Scientist: How does a binder grip a site that mixes many acidic side chains with a few hydrophobic ones? The target is a Hemophilus-specific protein from Pasteurellaceae: MSNYVKTELSEQFRIVAVEFDLEDNRIFELGERINAEYEVAYMNGYNWAAFLRAYLSIYRPSLLELLEEDPEAECYYVTYPLSEKSKEKARELKNIIVYLVENEDEILNFIGEHIDNIEWD

The starting nanobody is: QLQLVESGGGLVQPGGSLRLSCEASGFTRRLARMYWYRQAPGKQRELVAFITSGGGADYADSVKGRFTISRDNAKNTVYLQMNSLRPEDTAIYYCAKLKPGGFGGEAYWGKGTPVTVSS

Predicted complex (target, then binder):
Amino acid sequence: MSNYVKTELSEQFRIVAVEFDLEDNRIFELGERINAEYEVAYMNGYNWAAFLRAYLSIYRPSLLELLEEDPEAECYYVTYPLSEKSKEKARELKNIIVYLVENEDEILNFIGEHIDNIEWD
Amino acid sequence: QLQLVESGGGLVQPGGSLRLSCEASGFTRRLARMYWYRQAPGKQRELVAFITSGGGADYADSVKGRFTISRDNAKNTVYLQMNSLRPEDTAIYYCAKLKPGGFGGEAYWGKGTPVTVSS
Repeated sequence: MSNYVKTELSEQFRIVAVEFDLEDNRIFELGERINAEYEVAYMNGYNWAAFLRAYLSIYRPSLLELLEEDPEAECYYVTYPLSEKSKEKARELKNIIVYLVENEDEILNFIGEHIDNIEWD
Repeated sequence: QLQLVESGGGLVQPGGSLRLSCEASGFTRRLARMYWYRQAPGKQRELVAFITSGGGADYADSVKGRFTISRDNAKNTVYLQMNSLRPEDTAIYYCAKLKPGGFGGEAYWGKGTPVTVSS
């Protein structure tokens, strides 16, 4: 069950959010395995944001349009303005995160190939 | 823990101006999207304006053209310049920030700053 990532709609705040819980044991352990291979990649929310920004810029740049990042150490959190198009974009981003979590080698290969282009913070 | 502190409220005559500030503390990274809400006695809390991390702003129809939201990222502060104030602008004004990890739209809220527009 991929309950570590979800989309949320808020009419009050006029956004559609994607929220990726880095405190989930599976995700925490994944981050530790990535960090073991790449010292710069602590895989907190800021690192996940940096990685995903780079990944999306190459493979799905449309998902970066109007995307607003607000990560914390324990959470990757992003929002789109509320719209029907944004609901679809949020679902697509969620699905990409699930795919990457389930295909760890793609994460490791991407980081290795693009390490100078990822703006780690 | 992120804390939001509003200031700048007070008593002002109709047609007057006030500038509200919302200072964020307990945060080591710059703020993302920020909101101003208001609540008049006996009424629901309503959106006044928001500003994105990139500086894009939007306003409730009732304040458009009279209020301006802005930000100073170096100071982690958001402002609401309120001009041409009317008695119906009387409310407690709150700043808000969405809480990452809050599921279901939780937010950090300030304690509010009261604004009274009266002769």

Colleague: Every structure and binding outcome here is a prediction, and none is measured. Numbering runs sequentially along each chain, without an antibody scheme. Each round mutates the parent, the best binder so far.

Scientist: Can I order T52K with P100S without risking binding?

Colleague: No, predicted binding drops sharply. In the parent, CDR2's Thr52 rests against target Glu68, and CDR3's Pro100 against target Glu72 and Tyr77. The variant has no reliable placement, and neither mutation can be blamed alone.

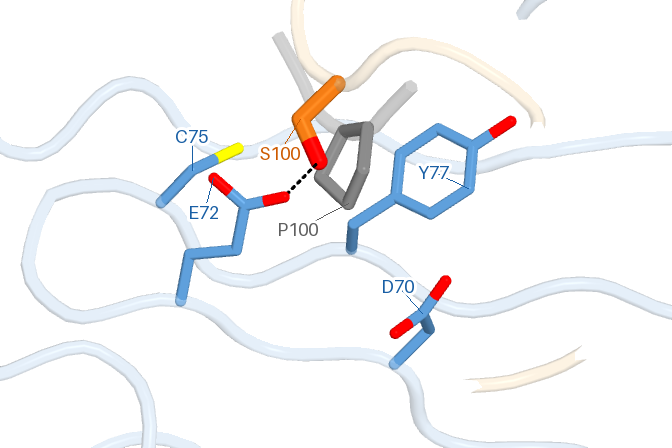
P100S near target Glu72 and Tyr77, with the old side chain gray, the new one orange and target residues blue. In every panel, a dashed line is a polar contact in that particular model; some don't hold up in repeat predictions, and the text doesn't count them.

Scientist: Is A32R with G104R worth trying?

Colleague: Probably not; binding is predicted to fall steeply. Ala32 in CDR1 sits against target Asp70, while Gly104 in CDR3 grazes target Glu8. Arginines might seem suited to those acids, but no convincing complex forms, perhaps for lack of room.

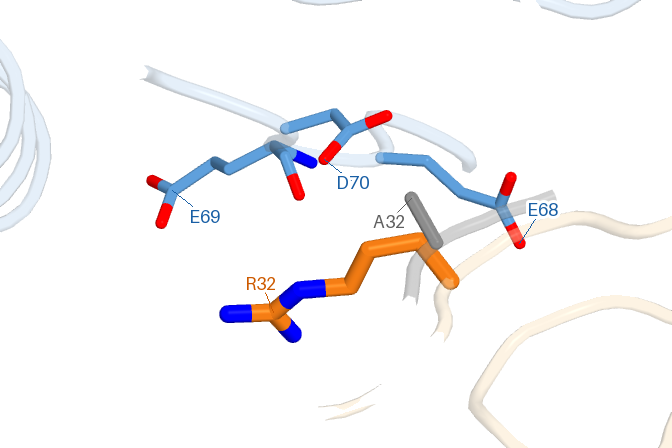
A32R beside target Glu68, Glu69 and Asp70.

Scientist: If I skip R29Y with L98I, do I miss a better binder?

Colleague: No, predicted binding is about the same, so the parent stays. CDR1's Arg29 touches target Tyr46 and forms a salt bridge with target Asp121, whereas Tyr29 finds no lasting partner. In CDR3, Ile98 keeps leucine's contacts with target Phe13 and Ile15 and adds Tyr77. A loss and a gain may cancel.

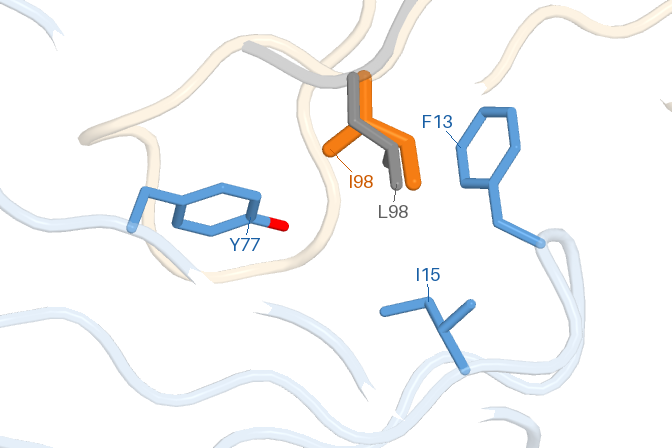
L98I among target Phe13, Ile15 and Tyr77.

Scientist: Does F103H lose or gain affinity?

Colleague: It gains predicted affinity and becomes the parent. In CDR3, Phe103 lies against target Lys6 and Glu19; His103 lies against target Glu8 and makes a backbone hydrogen bond to Glu19. Binder Gly104 gains backbone bonds to target Ser10 and Glu19, though binder Arg29 loses its salt bridge. A smaller, polar ring plausibly suits these charged strands.

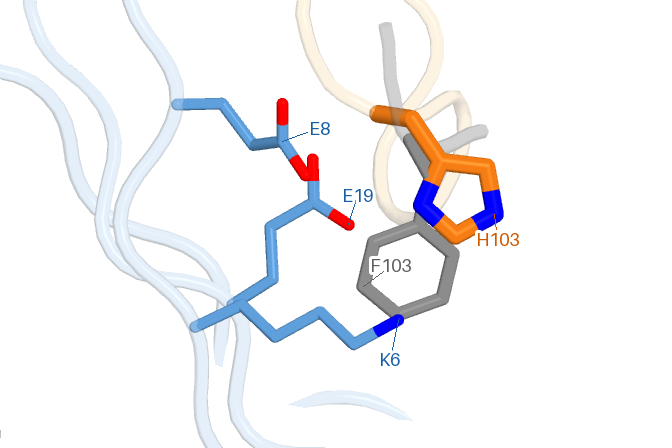
F103H with target Lys6, Glu8 and Glu19.

Scientist: Is A32L with G102Y safe to order?

Colleague: No, expect much weaker binding. Ala32 meets target Asp70, and CDR3's Gly102 only brushes target Glu19. With both enlarged, the binder has no dependable position, which suggests crowding at one or both.

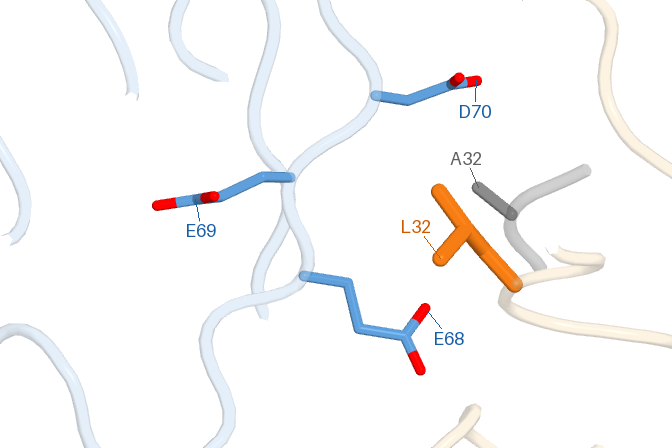
A32L near target Glu68, Glu69 and Asp70.

Scientist: I'm thinking about P100I. Worth it?

Colleague: Probably not; a large loss is predicted. Ile100 keeps proline's contacts with target Glu72 and Tyr77 and adds Asp70 and Cys75. However, binder Ser53 loses a hydrogen bond to target Glu68, and binder His103 and Gly104 lose theirs to target Glu19. Proline's rigid ring may hold the loop in a shape that matters more than extra packing.

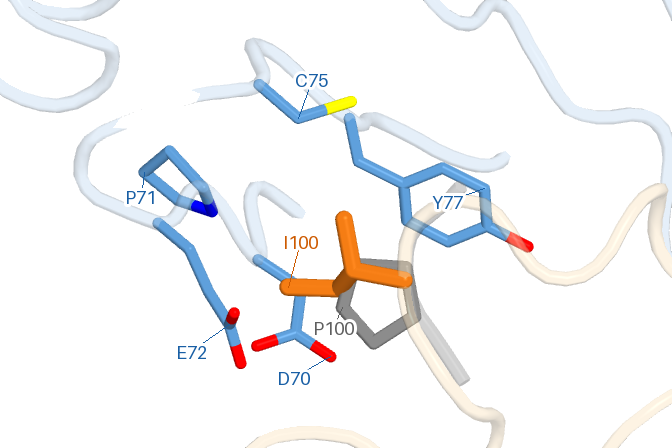
P100I with target Asp70, Glu72, Cys75 and Tyr77.

Scientist: Would dropping L98K mean missing an improvement?

Colleague: No, modelled binding declines severely. Leu98 nestles against target Phe13 and Ile15, while the lysine variant has no credible bound arrangement. Burying a charge in that greasy patch is probably costly.

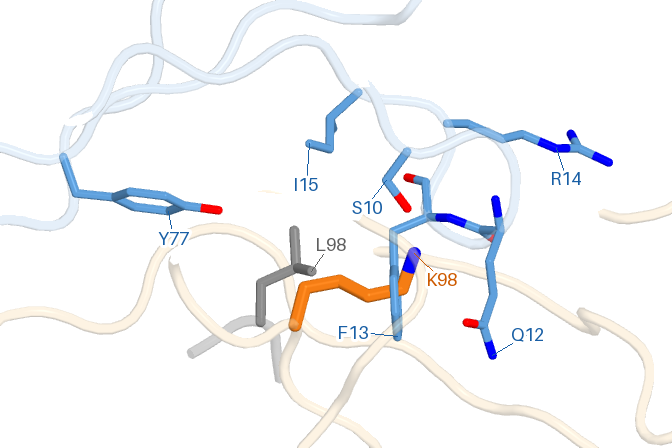
L98K overlaid on the parent's pose, near target Phe13, Ile15 and Tyr77.

Scientist: Which way does affinity move with A32R alone?

Colleague: Far down, in the prediction. Alanine fits against target Asp70, and arginine by itself is enough to leave the docking uncertain. Space seems to count for more here than opposite charge.

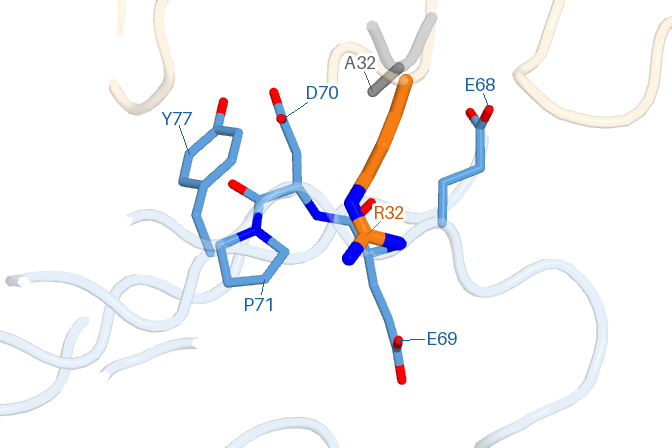
A32R overlaid on the parent's pose, beside target Glu68, Glu69 and Asp70.

Scientist: Can I order R33F with G101L and keep binding?

Colleague: No, it likely drops a long way. CDR1's Arg33 touches target Ile15 and forms a salt bridge with Glu68. Phe33 touches both, plus target Pro81, but cannot pair charges. In CDR3, Leu101 presses on target Glu19 and Cys75, which glycine only skims, and binder Gly104 loses its bond to Glu19. Either mutation could be responsible.

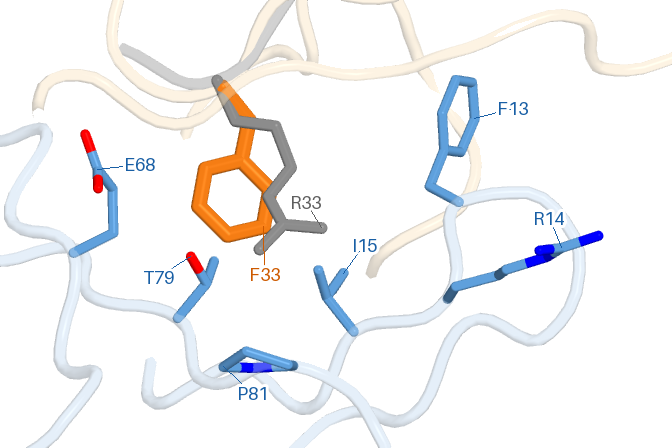
R33F with target Ile15, Glu68 and Pro81.

Scientist: Would R33H with T52F pay off?

Colleague: Probably not; computed binding is far weaker. His33 touches target Glu68 and hydrogen-bonds to Thr79, but lacks arginine's salt bridge. Phe52 meets target Pro81 instead of Glu68, and binder Gly104 again loses its bond to target Glu19. A loosened hold on Glu68 is a plausible cause.

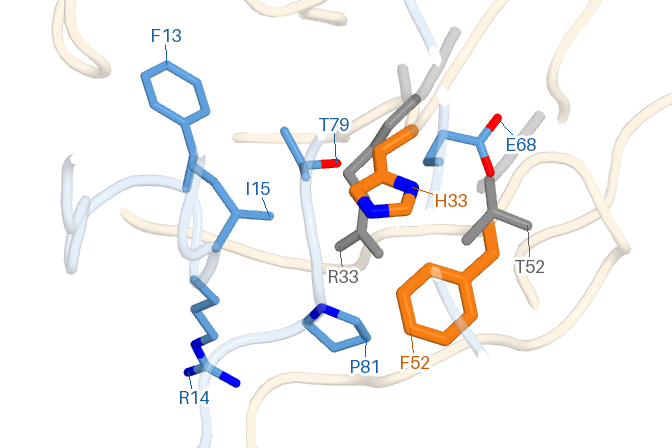
R33H and T52F with target Glu68, Thr79 and Pro81.

Scientist: I'm tempted to drop R29K with R33P. Would I miss anything?

Colleague: No, predicted binding falls heavily. Lys29 keeps arginine's contact with target Tyr46. Pro33 still touches target Glu68, but loses the salt bridge and the contact with target Ile15. That makes R33P the likelier culprit, though it isn't isolated.

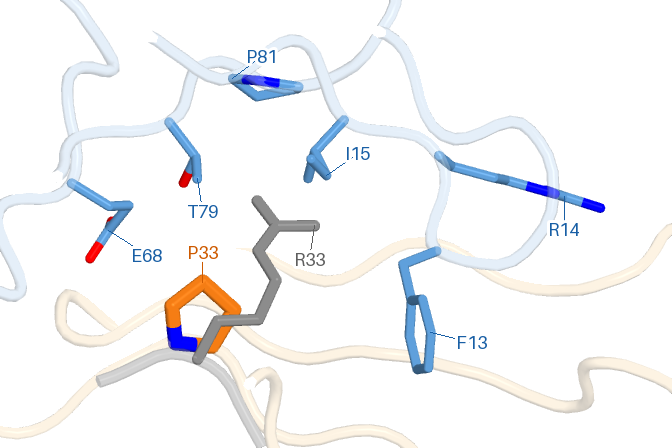
R33P near target Ile15 and Glu68.

Scientist: Does G104A gain or lose affinity?

Colleague: Neither, as modelled, so glycine stays. Its backbone bonds to target Ser10 and Glu19 give way to one from Ala104 to target Glu8, and binder His103 also loses its bond to Glu19. This stretch apparently can swap partners at little cost.

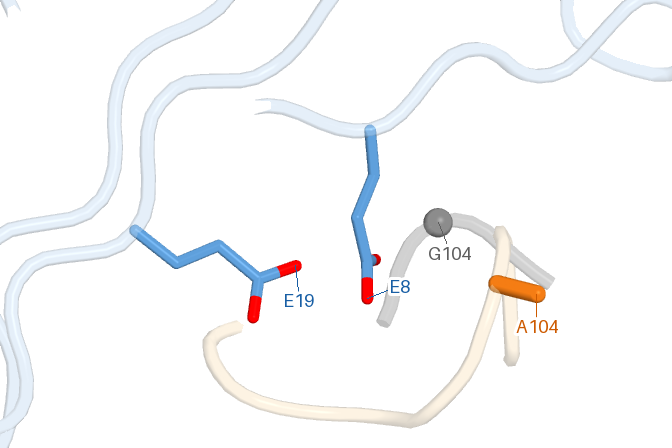
G104A with target Glu8 and Glu19.

Scientist: Can I order R29K with S53K without worrying?

Colleague: Yes, binding is predicted to improve, and both join His103 in the new parent. Lys29 retains the contact with target Tyr46. In CDR2, Ser53's hydrogen bonds to target Glu68 are replaced by one from Lys53 to the backbone of target Glu69. Extra positive charge may suit this acidic loop, but the gain belongs to the pair.

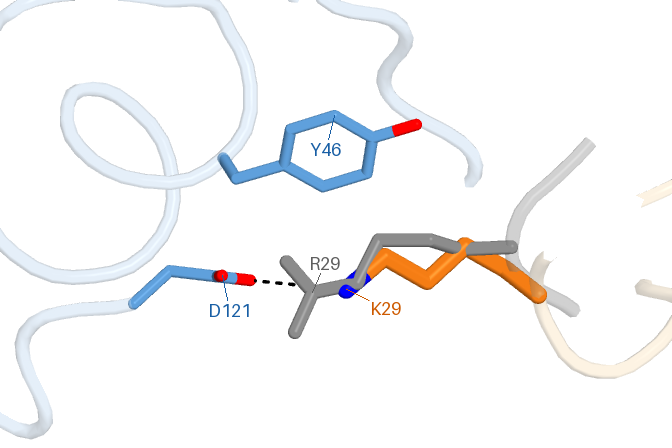
R29K with target Tyr46 and Asp121.

Scientist: Is P100N with A107L worthwhile?

Colleague: Probably not; expect a steep fall in binding. Pro100 rests on target Glu72 and Tyr77, and CDR3's Ala107 on target Phe13. The variant cannot be placed with confidence, perhaps because the loop loosens or leucine crowds that phenylalanine.

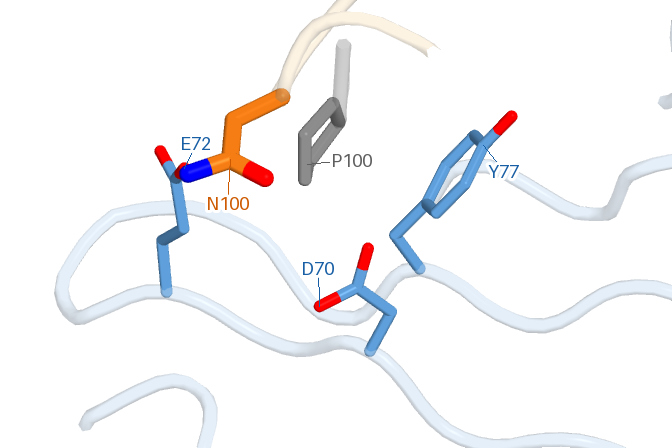
P100N overlaid on the parent's pose, near target Asp70, Glu72 and Tyr77.

Scientist: Would leaving out R33Y with Y35K cost me a better binder?

Colleague: No, it is predicted to bind far worse. Arg33 pairs with target Glu68, while CDR1's Tyr35 lies against target Phe13 and hydrogen-bonds to its backbone. No trustworthy complex emerges with both replaced, possibly because two anchors go at once.

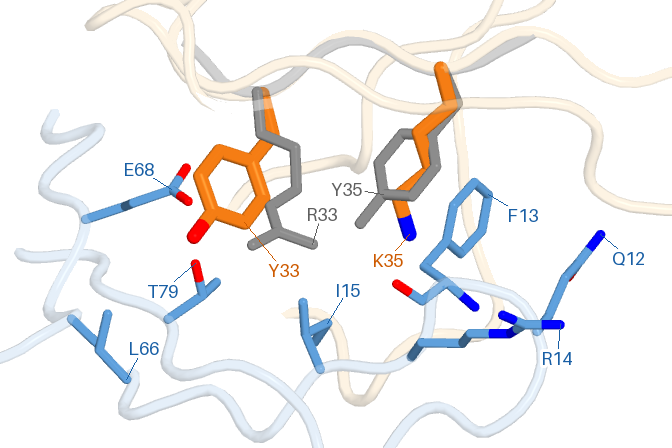
R33Y and Y35K overlaid on the parent's pose, near target Phe13, Ile15 and Glu68.

Scientist: Does L98Y raise or lower affinity?

Colleague: It greatly lowers predicted affinity. Tyr98 still touches target Phe13 and Ile15, adds Ser10 and Tyr77, and hydrogen-bonds to target Glu8. These contacts don't explain the loss.

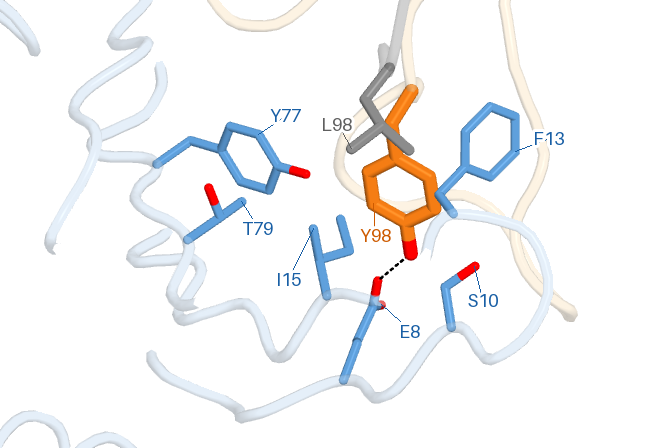
L98Y among target Glu8, Ser10, Phe13, Ile15 and Tyr77.

Scientist: Can I safely order K29Y with H103F?

Colleague: No, expect a large drop in binding. Tyr29 gives up lysine's contact with target Tyr46. His103, which in this parent hydrogen-bonds to target Lys6, becomes a phenylalanine that only packs there, although it gains contact and a backbone bond with target Glu19. Binder Lys53 also loses its bond to target Glu69. The losses may add up.

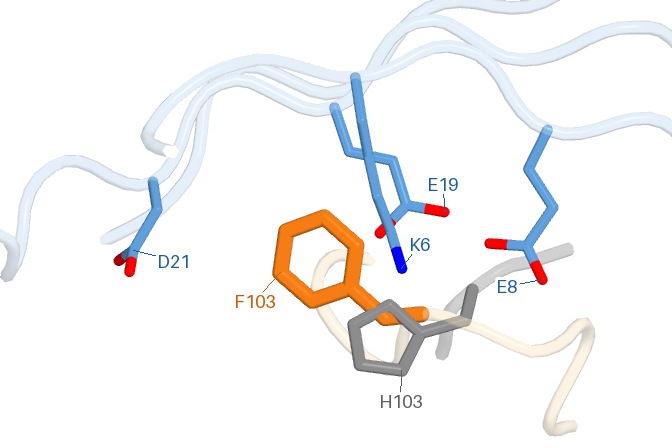
H103F with target Lys6, Glu8 and Glu19.

Scientist: What about A32I with Y35F? Worth it?

Colleague: Probably not; predicted binding is much poorer, with no settled docking. Isoleucine adds bulk where Ala32 meets target Asp70, and phenylalanine lacks the hydroxyl that Tyr35 offers to the backbone of target Phe13. Either could matter.

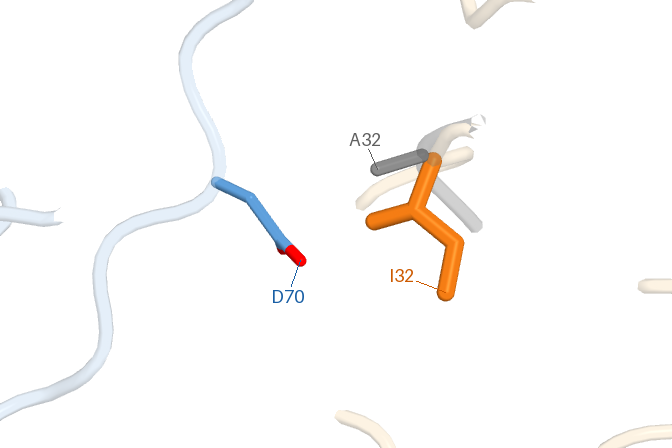
A32I beside target Asp70.

Scientist: Which design comes out best overall?

Colleague: The one carrying R29K, S53K and F103H. It is predicted to bind better than the start, with moderate confidence in its interface: QLQLVESGGGLVQPGGSLRLSCEASGFTKRLARMYWYRQAPGKQRELVAFITKGGGADYADSVKGRFTISRDNAKNTVYLQMNSLRPEDTAIYYCAKLKPGGHGGEAYWGKGTPVTVSS

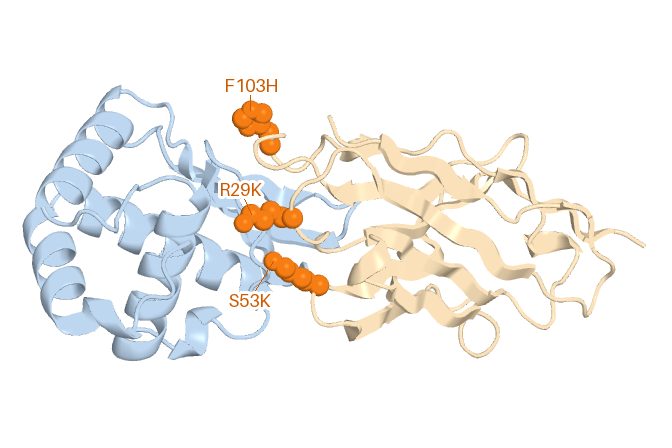
The final complex, with the target pale blue, the binder pale orange and the R29K, S53K and F103H side chains as orange spheres.

Scientist: So what does this target want from a binder?

Colleague: The predictions favor hydrophobic cover for target Phe13, supplied by binder Tyr35, Leu98 and Ala107, plus framework Tyr37 and Trp109, which no round varies. At binder position 98, leucine works and isoleucine appears tolerable, while lysine and tyrosine fare badly.

Around the target's acidic loop, they favor well-placed positive side chains: binder Arg33 at target Glu68, Lys53 at the Glu69 backbone and the untested Lys97 at Asp70. They also favor a binder with small Ala32, rigid Pro100, polar His103 and Lys29 against target Tyr46, though the two new lysines show their benefit only as a pair.

They argue against enlarging Ala32, replacing Pro100 or giving up Arg33's salt bridge, the last inferred only from double mutations. Extra contacts alone are no sign of better predicted binding.